User: Which surface does my minibinder cover on this fungal SET domain-containing protein?

Target: MVTNVRTTRIKMDERHLIEQKESQGRGLGIFATVYIPCGTRIASEPALLKVSRDTTTDAKDIVRAFESLSSSQKKSYLELHDYACDLFKRAAEREMDQDWDKIPELHRKVLGVWAANAFGSVFLLGSRINYSCTPNANFAYNPALEKETYHAVRDIEAGEEVTIMYINGTNRTRRQRQDELENWGFHCGCSACEDTPQGRKKEKKRVELFKLDQELAKHTRFDIRFGTEESWRKALKAAQRIAALQKSEGLLNRQLGISYHDAARYSARLGDANMALLWAVKELEVDGYCIGADHPDYLMGLDTVNQLREAAKSLEPFDQSTIKWFDSYDNPPSEPCAAM

Starting binder: MRSFLNKRELERLIDRLIAILYSLLDELEDNGDDDERIEEIRYLLFQLQKLENALEHGESNEEHYRRIQFKIRKIMRRMKANGFLSDYKDLFSA

Backbone model:
């Protein structure tokens, strides 16, 4: 129960960029106290409840992790919102080998908090940031820091609420986004989801994004060597259209970087080192403001950009097969997926 | 599917499978159809979305990706068994 409204300093915010206060109709939220330029690392934090990064969800592991917390940490964890959808309960029953109603009440609460707040682990600040289908911040785990990081993906005005997108909803329709959000226990009424003339106009663009993503899939493969020049040209065109539409909709998160990545790969396959470089630089720019230059993914993207820069300067004919792409640790030989 | 997929390849595969399931779900819900099939699609979507979350917020190491890929293969077999994934070419052809 919220008994009073106050502004409080967020302890993970050493620059005092954000504060928690009441968000009308949405409980508490996180708000900018000052102007925050695009690319700013608003905050970073270690996990409050960490479960093994090598597995995705085992109810026994979640309970075990909670039991290992300090008393102060347990209190903080249990104060978080809890909600367990029927799909989560079904999975937990199997993992605990027990009916949901027979699981101890404390452990049901622990699992419900996980279900409502976890992004691989539970992060205290991340659990307090409200959702938007057009977020102004990106959140990502930085394994080099062993912390979740939160970055402004556009300029955020003083007093503006900081928002993230809990789901991978960038290229999804309203219905698809709402379906996934039901697992989180809420219904989104943001400007992209409302049934008004403005919301319907936004929805037409989101429907087009979903269709373009499916069109791109017709021409993309996990190994683009199986395509043709025509299929690569169509894939490049689709990737460019997706990126342009994402930008026009204010969808500036990591998914925009993936669209630029695709454009870079298909440009290179078509033999155009200069265009491949152009798109790879745009991807790196997105990663820079989304996850920071200290993230391993950024550093790998920078290496790809440097390779393309050298290729674009070279008097030798461009051989795209010499480029070691960001999305590969060791570009292993590929084959079509036929063994399934 | 190759014996090993990197992070970006796994992201694309998960996203593709989710998109296939959403297209089927939209069709079935528009037709006022088959609660049993709808329930199975929602279950598979939930599983894929958990794997997507684990991929985005997990370690950047080969063992983590191999475990995710293994779980995706199990999901694909269930999709195929239920008639939700009729042709591997839909995922890999140009």

Expert: It covers a broad surface of helices and loops, mixing charged residues with nonpolar patches. Binder helix 1 runs past target Arg172, Arg175, Phe210, Phe222 and Asp262. Helix 2 meets target Leu87, Phe88 and Glu180, and helix 3 reaches the target loop around Thr56. Structures and outcomes alike are computed predictions, with no assay behind them. Each candidate is compared with the parent, the best design so far.

User: Binder Glu63, in helix 3, has no steady target contact. Glu63 to Lys: keep or toss?

Expert: Keep; predicted binding improves. Lys63 just reaches target Asp54, and a positive charge probably suits that acidic neighbor better than a negative one. This candidate becomes the parent.

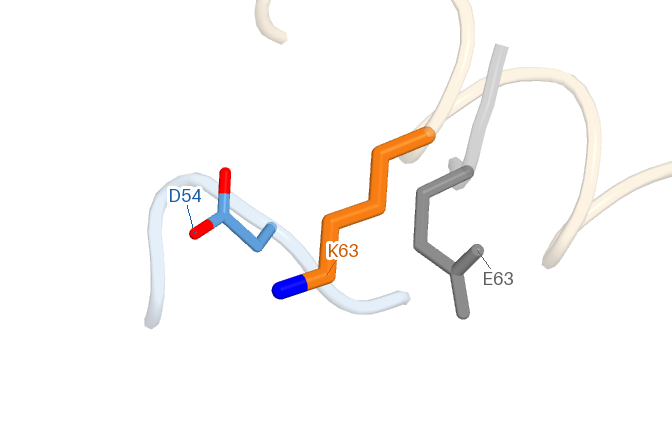
Glu63 to Lys beside target Asp54, with the old side chain gray, the new one orange and target residues blue. Each close-up shows one of several predicted models, with close polar atoms joined by dashes; some don't hold up in repeat predictions, and the text doesn't count them.

User: Binder Arg67, in helix 3, rests against target Thr55. Does Arg67 to Met loosen the binder's hold?

Expert: No, the predicted hold is unaffected. Methionine also rests on target Thr55, suggesting that this contact needs no charge. The parent stays.

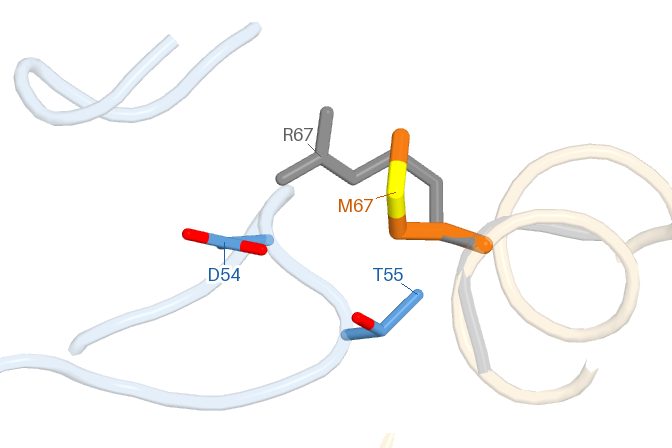
Arg67 to Met near target Asp54 and Thr55.

User: In helix 1, binder Arg8 forms salt bridges with target Glu283 and Asp287. In helix 2, Arg42 pairs with target Asp179 and touches Leu87. Do Arg8 to Lys and Arg42 to Lys together improve or worsen binding?

Expert: Neither; the prediction looks neutral. Lys8 retains the bridge to target Glu283 but not Asp287, while Lys42 only grazes target Leu87. The lost bridges may be dispensable, or offset by new contacts elsewhere. Both arginines stay.

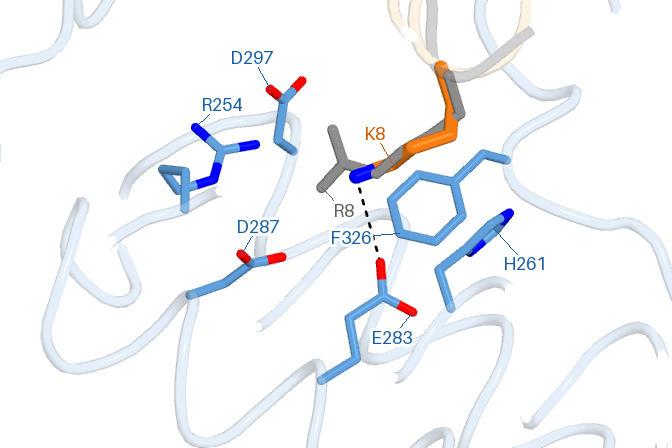
Arg8 to Lys among target Arg254, His261, Glu283, Asp287 and Phe326.

User: Binder Ile18, in helix 1, brushes target Arg172, and Tyr43, in helix 2, lies against target Leu87, Arg90 and Ala91. What's the verdict on Ile18 to Arg with Tyr43 to Phe?

Expert: Indifferent: no real change is predicted. Arg18 pairs with target Glu180 and hydrogen-bonds to the Asn168 backbone, but sits near the target's positive Arg172. Phe43 touches only target Leu87. Gains and costs may cancel, and neither replacement is carried forward from this candidate.

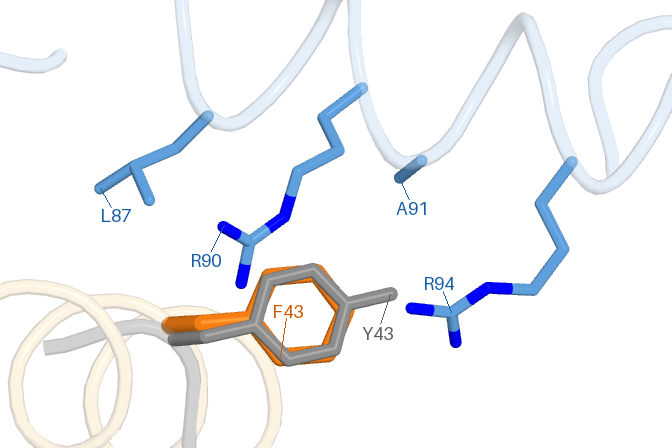
Tyr43 to Phe beside target Leu87, Arg90, Ala91 and Arg94.

User: Binder Arg2, in the opening loop, sits near the like charge of target Arg225. Any binding benefit from Arg2 to Lys?

Expert: No predicted benefit, no harm. Lys2 settles against target Phe222, but exchanging one positive residue for another at this end apparently matters little. The parent stands.

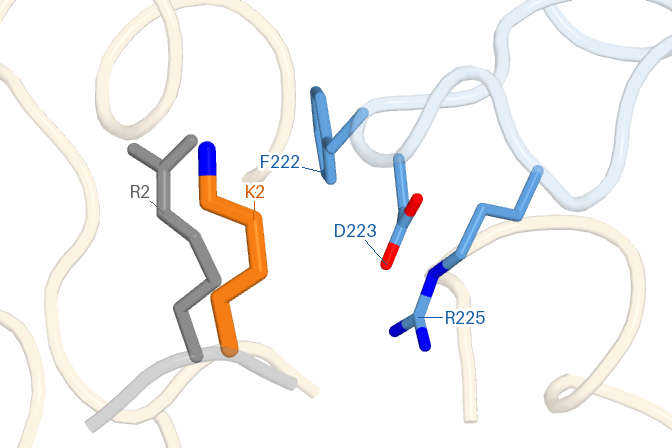
Arg2 to Lys near target Phe222, Asp223 and Arg225.

User: Binder Phe46, in helix 2, contacts target Leu87, Phe88 and Asn183. Rate Phe46 to Met for binding.

Expert: Neutral, most likely, by the prediction. Met46 loses target Asn183 but still covers Leu87 and Phe88, so a flexible nonpolar chain seems able to stand in for the ring. Phe46 stays.

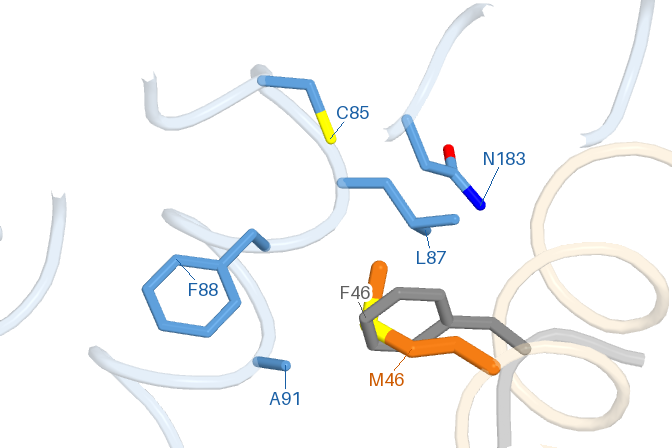
Phe46 to Met with target Leu87, Phe88 and Asn183.

User: Binder Ser60, in the loop before helix 3, touches target Pro296 and Tyr329, and binder Arg42 bridges to target Asp179. Arg42 to Lys with Ser60 to Gly: keep or toss?

Expert: Either; modelled binding is unaffected. Lys42 again lacks the bridge, and Gly60 makes no lasting contact, which suggests that the old contacts contribute little. The parent is unchanged.

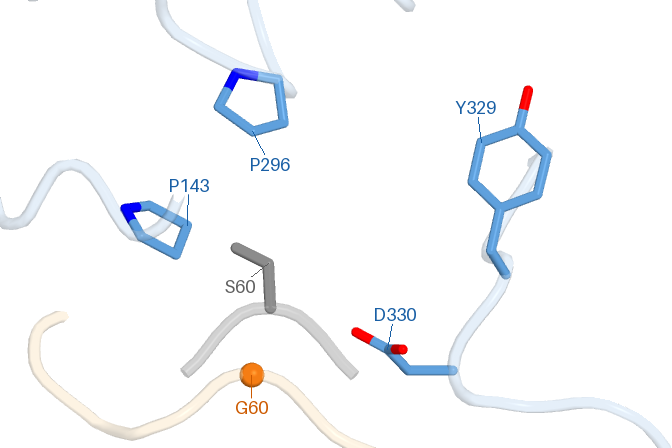
Ser60 to Gly near target Pro143, Pro296, Tyr329 and Asp330.

User: Binder Leu13, in helix 1, leans on target Phe222. Does Leu13 to Phe weaken the hold?

Expert: No, the computed hold is about the same. Phe13 meets the same target residue, and the larger ring seems to add little to what leucine supplies. Leu13 remains.

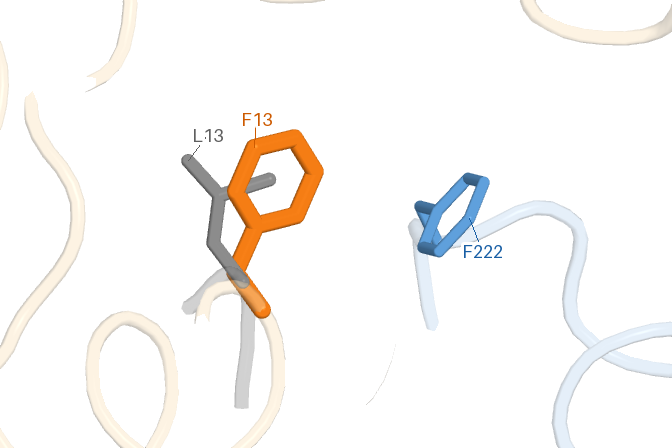
Leu13 to Phe beside target Phe222.

User: Binder Phe92, in the tail, has no steady target contact in the parent. Does Phe92 to Ile improve or worsen binding?

Expert: It worsens predicted binding. Ile92 has no steady contact either, so direct contacts don't explain the result. Elsewhere, the losses include the hydrogen bond from binder Asp26 to target Gln176. The ring might help position the tail or the binder as a whole. Phe92 stays.

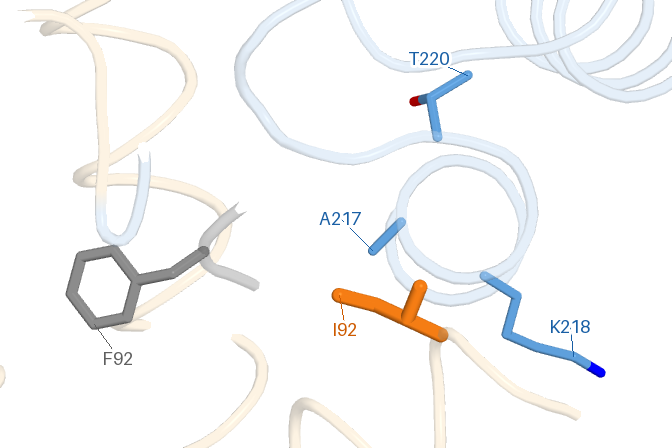
Phe92 to Ile near target Ala217, Lys218 and Thr220, with the old binder laid onto the new pose.

User: Binder Asp90, also in the tail, lightly touches target Arg221. What's the verdict on Asp90 to Asn?

Expert: Indifferent: predicted binding hardly moves. Asn90 makes a backbone hydrogen bond to target Arg221, and the negative charge appears unnecessary. The parent carries on.

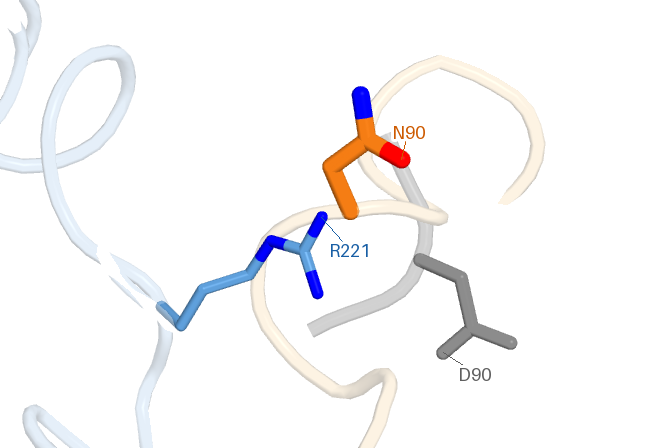
Asp90 to Asn beside target Arg221.

User: In helix 1, binder Tyr22 lies against target Arg172, Gln176 and Phe210, while binder Glu29 pairs with target Arg175 near Asp179. Any benefit from Tyr22 to Lys with Glu29 to Asp?

Expert: None. The pair is a large predicted liability. Asp29 keeps the same partners. Lys22 gains a salt bridge to target Glu180, but loses Phe210 and puts a positive charge beside target Arg172. Trading a broad ring for that repulsion is a plausible cause, although neither replacement is tested alone. Both are dropped.

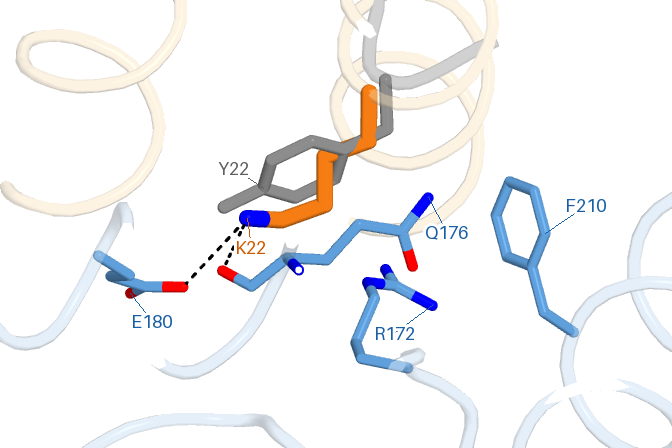
Tyr22 to Lys among target Arg172, Gln176, Glu180 and Phe210.

User: Binder Glu59, in the loop before helix 3, pairs with target Lys50 and touches Arg53, while binder Arg67 rests on target Thr55. Rate Glu59 to Pro with Arg67 to Ser.

Expert: Most likely neutral, as modelled. Pro59 gives up the salt bridge and merely skims target Pro143, while Ser67 still meets target Thr55. Both positions seem tolerant, and the parent stays.

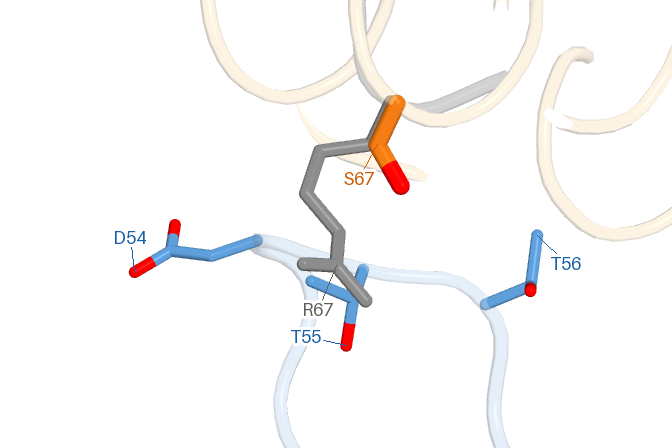
Arg67 to Ser near target Asp54, Thr55 and Thr56.

User: Binder Tyr65, in helix 3, sits against target Tyr329. Tyr65 to Arg: keep or toss?

Expert: Either; expected binding is unaffected. Arg65 finds no steady partner, so the contact between the rings probably counts for little. Tyr65 remains.

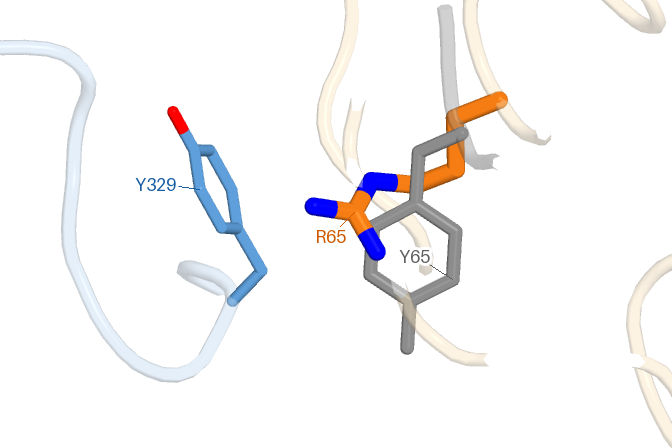
Tyr65 to Arg near target Tyr329.

User: Binder Ala19, in helix 1, only grazes target Arg172, Phe210, Asp213 and Gln214, and binder Tyr43 lies on target Leu87, Arg90 and Ala91. Does Ala19 to Val with Tyr43 to Phe reduce the hold?

Expert: No, the predicted hold becomes firmer. Val19 nestles against target Phe210, Asp213 and Gln214, plausibly filling space that alanine leaves open. Phe43 keeps the tyrosine's partners and adds target Arg94. The earlier neutral candidate containing Phe43 hints that valine matters more, but neither replacement is isolated. Both enter the parent.

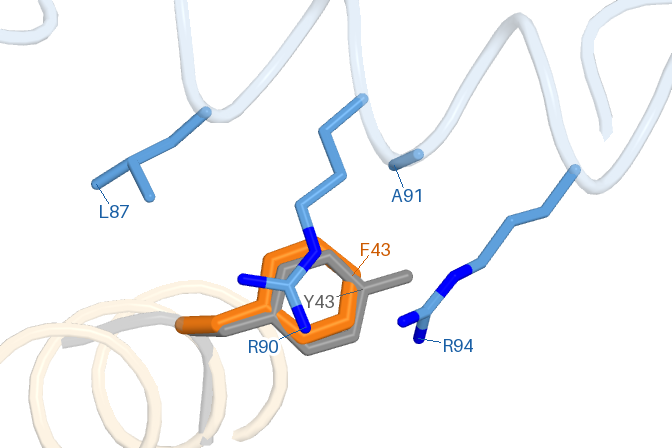
Tyr43 to Phe with target Leu87, Arg90, Ala91 and Arg94.

User: Which design comes out best overall?

Expert: The predictions favor the starting binder with Glu63 to Lys, Ala19 to Val and Tyr43 to Phe. Its interface is modelled with confidence.

Final binder: MRSFLNKRELERLIDRLIVILYSLLDELEDNGDDDERIEEIRFLLFQLQKLENALEHGESNEKHYRRIQFKIRKIMRRMKANGFLSDYKDLFSA

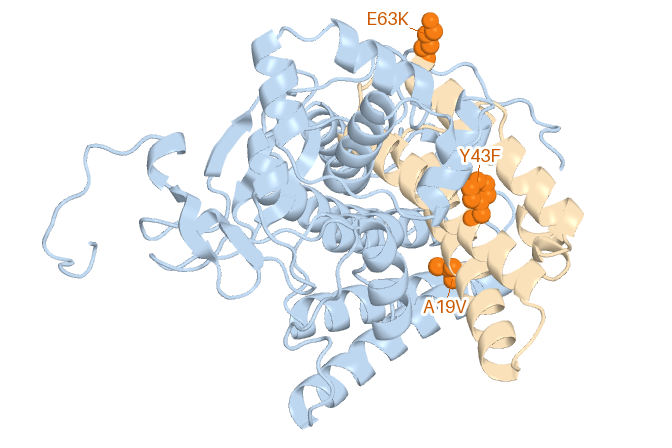
The whole final complex, with the target pale blue, the binder pale orange and side chains that differ from the start as orange spheres.

User: What does this target want from a binder?

Expert: The predictions favor close packing surrounded by complementary charges. In binder helix 1, that means a compact nonpolar Val19 and an aromatic Tyr22 around target Phe210, with leucine or phenylalanine at position 13 against target Phe222. In helix 2, it means a ring at position 43 over target Leu87, and phenylalanine or methionine at 46 over target Leu87 and Phe88.

A positive residue is favored at binder position 63, where lysine forms a salt bridge with target Asp54 in the final complex. Binder Arg8 and Arg12 meet target Glu283 and Asp262, while binder Asp15, Asp26, Glu29 and Asp30 face target Arg172 or Arg175, although no candidate removes those charges.

The replacements tried at binder positions 2, 42, 59, 60, 65, 67 and 90 leave predicted binding about level. The predictions advise against isoleucine in place of binder Phe92 and, most strongly, against lysine at position 22 combined with aspartate at 29.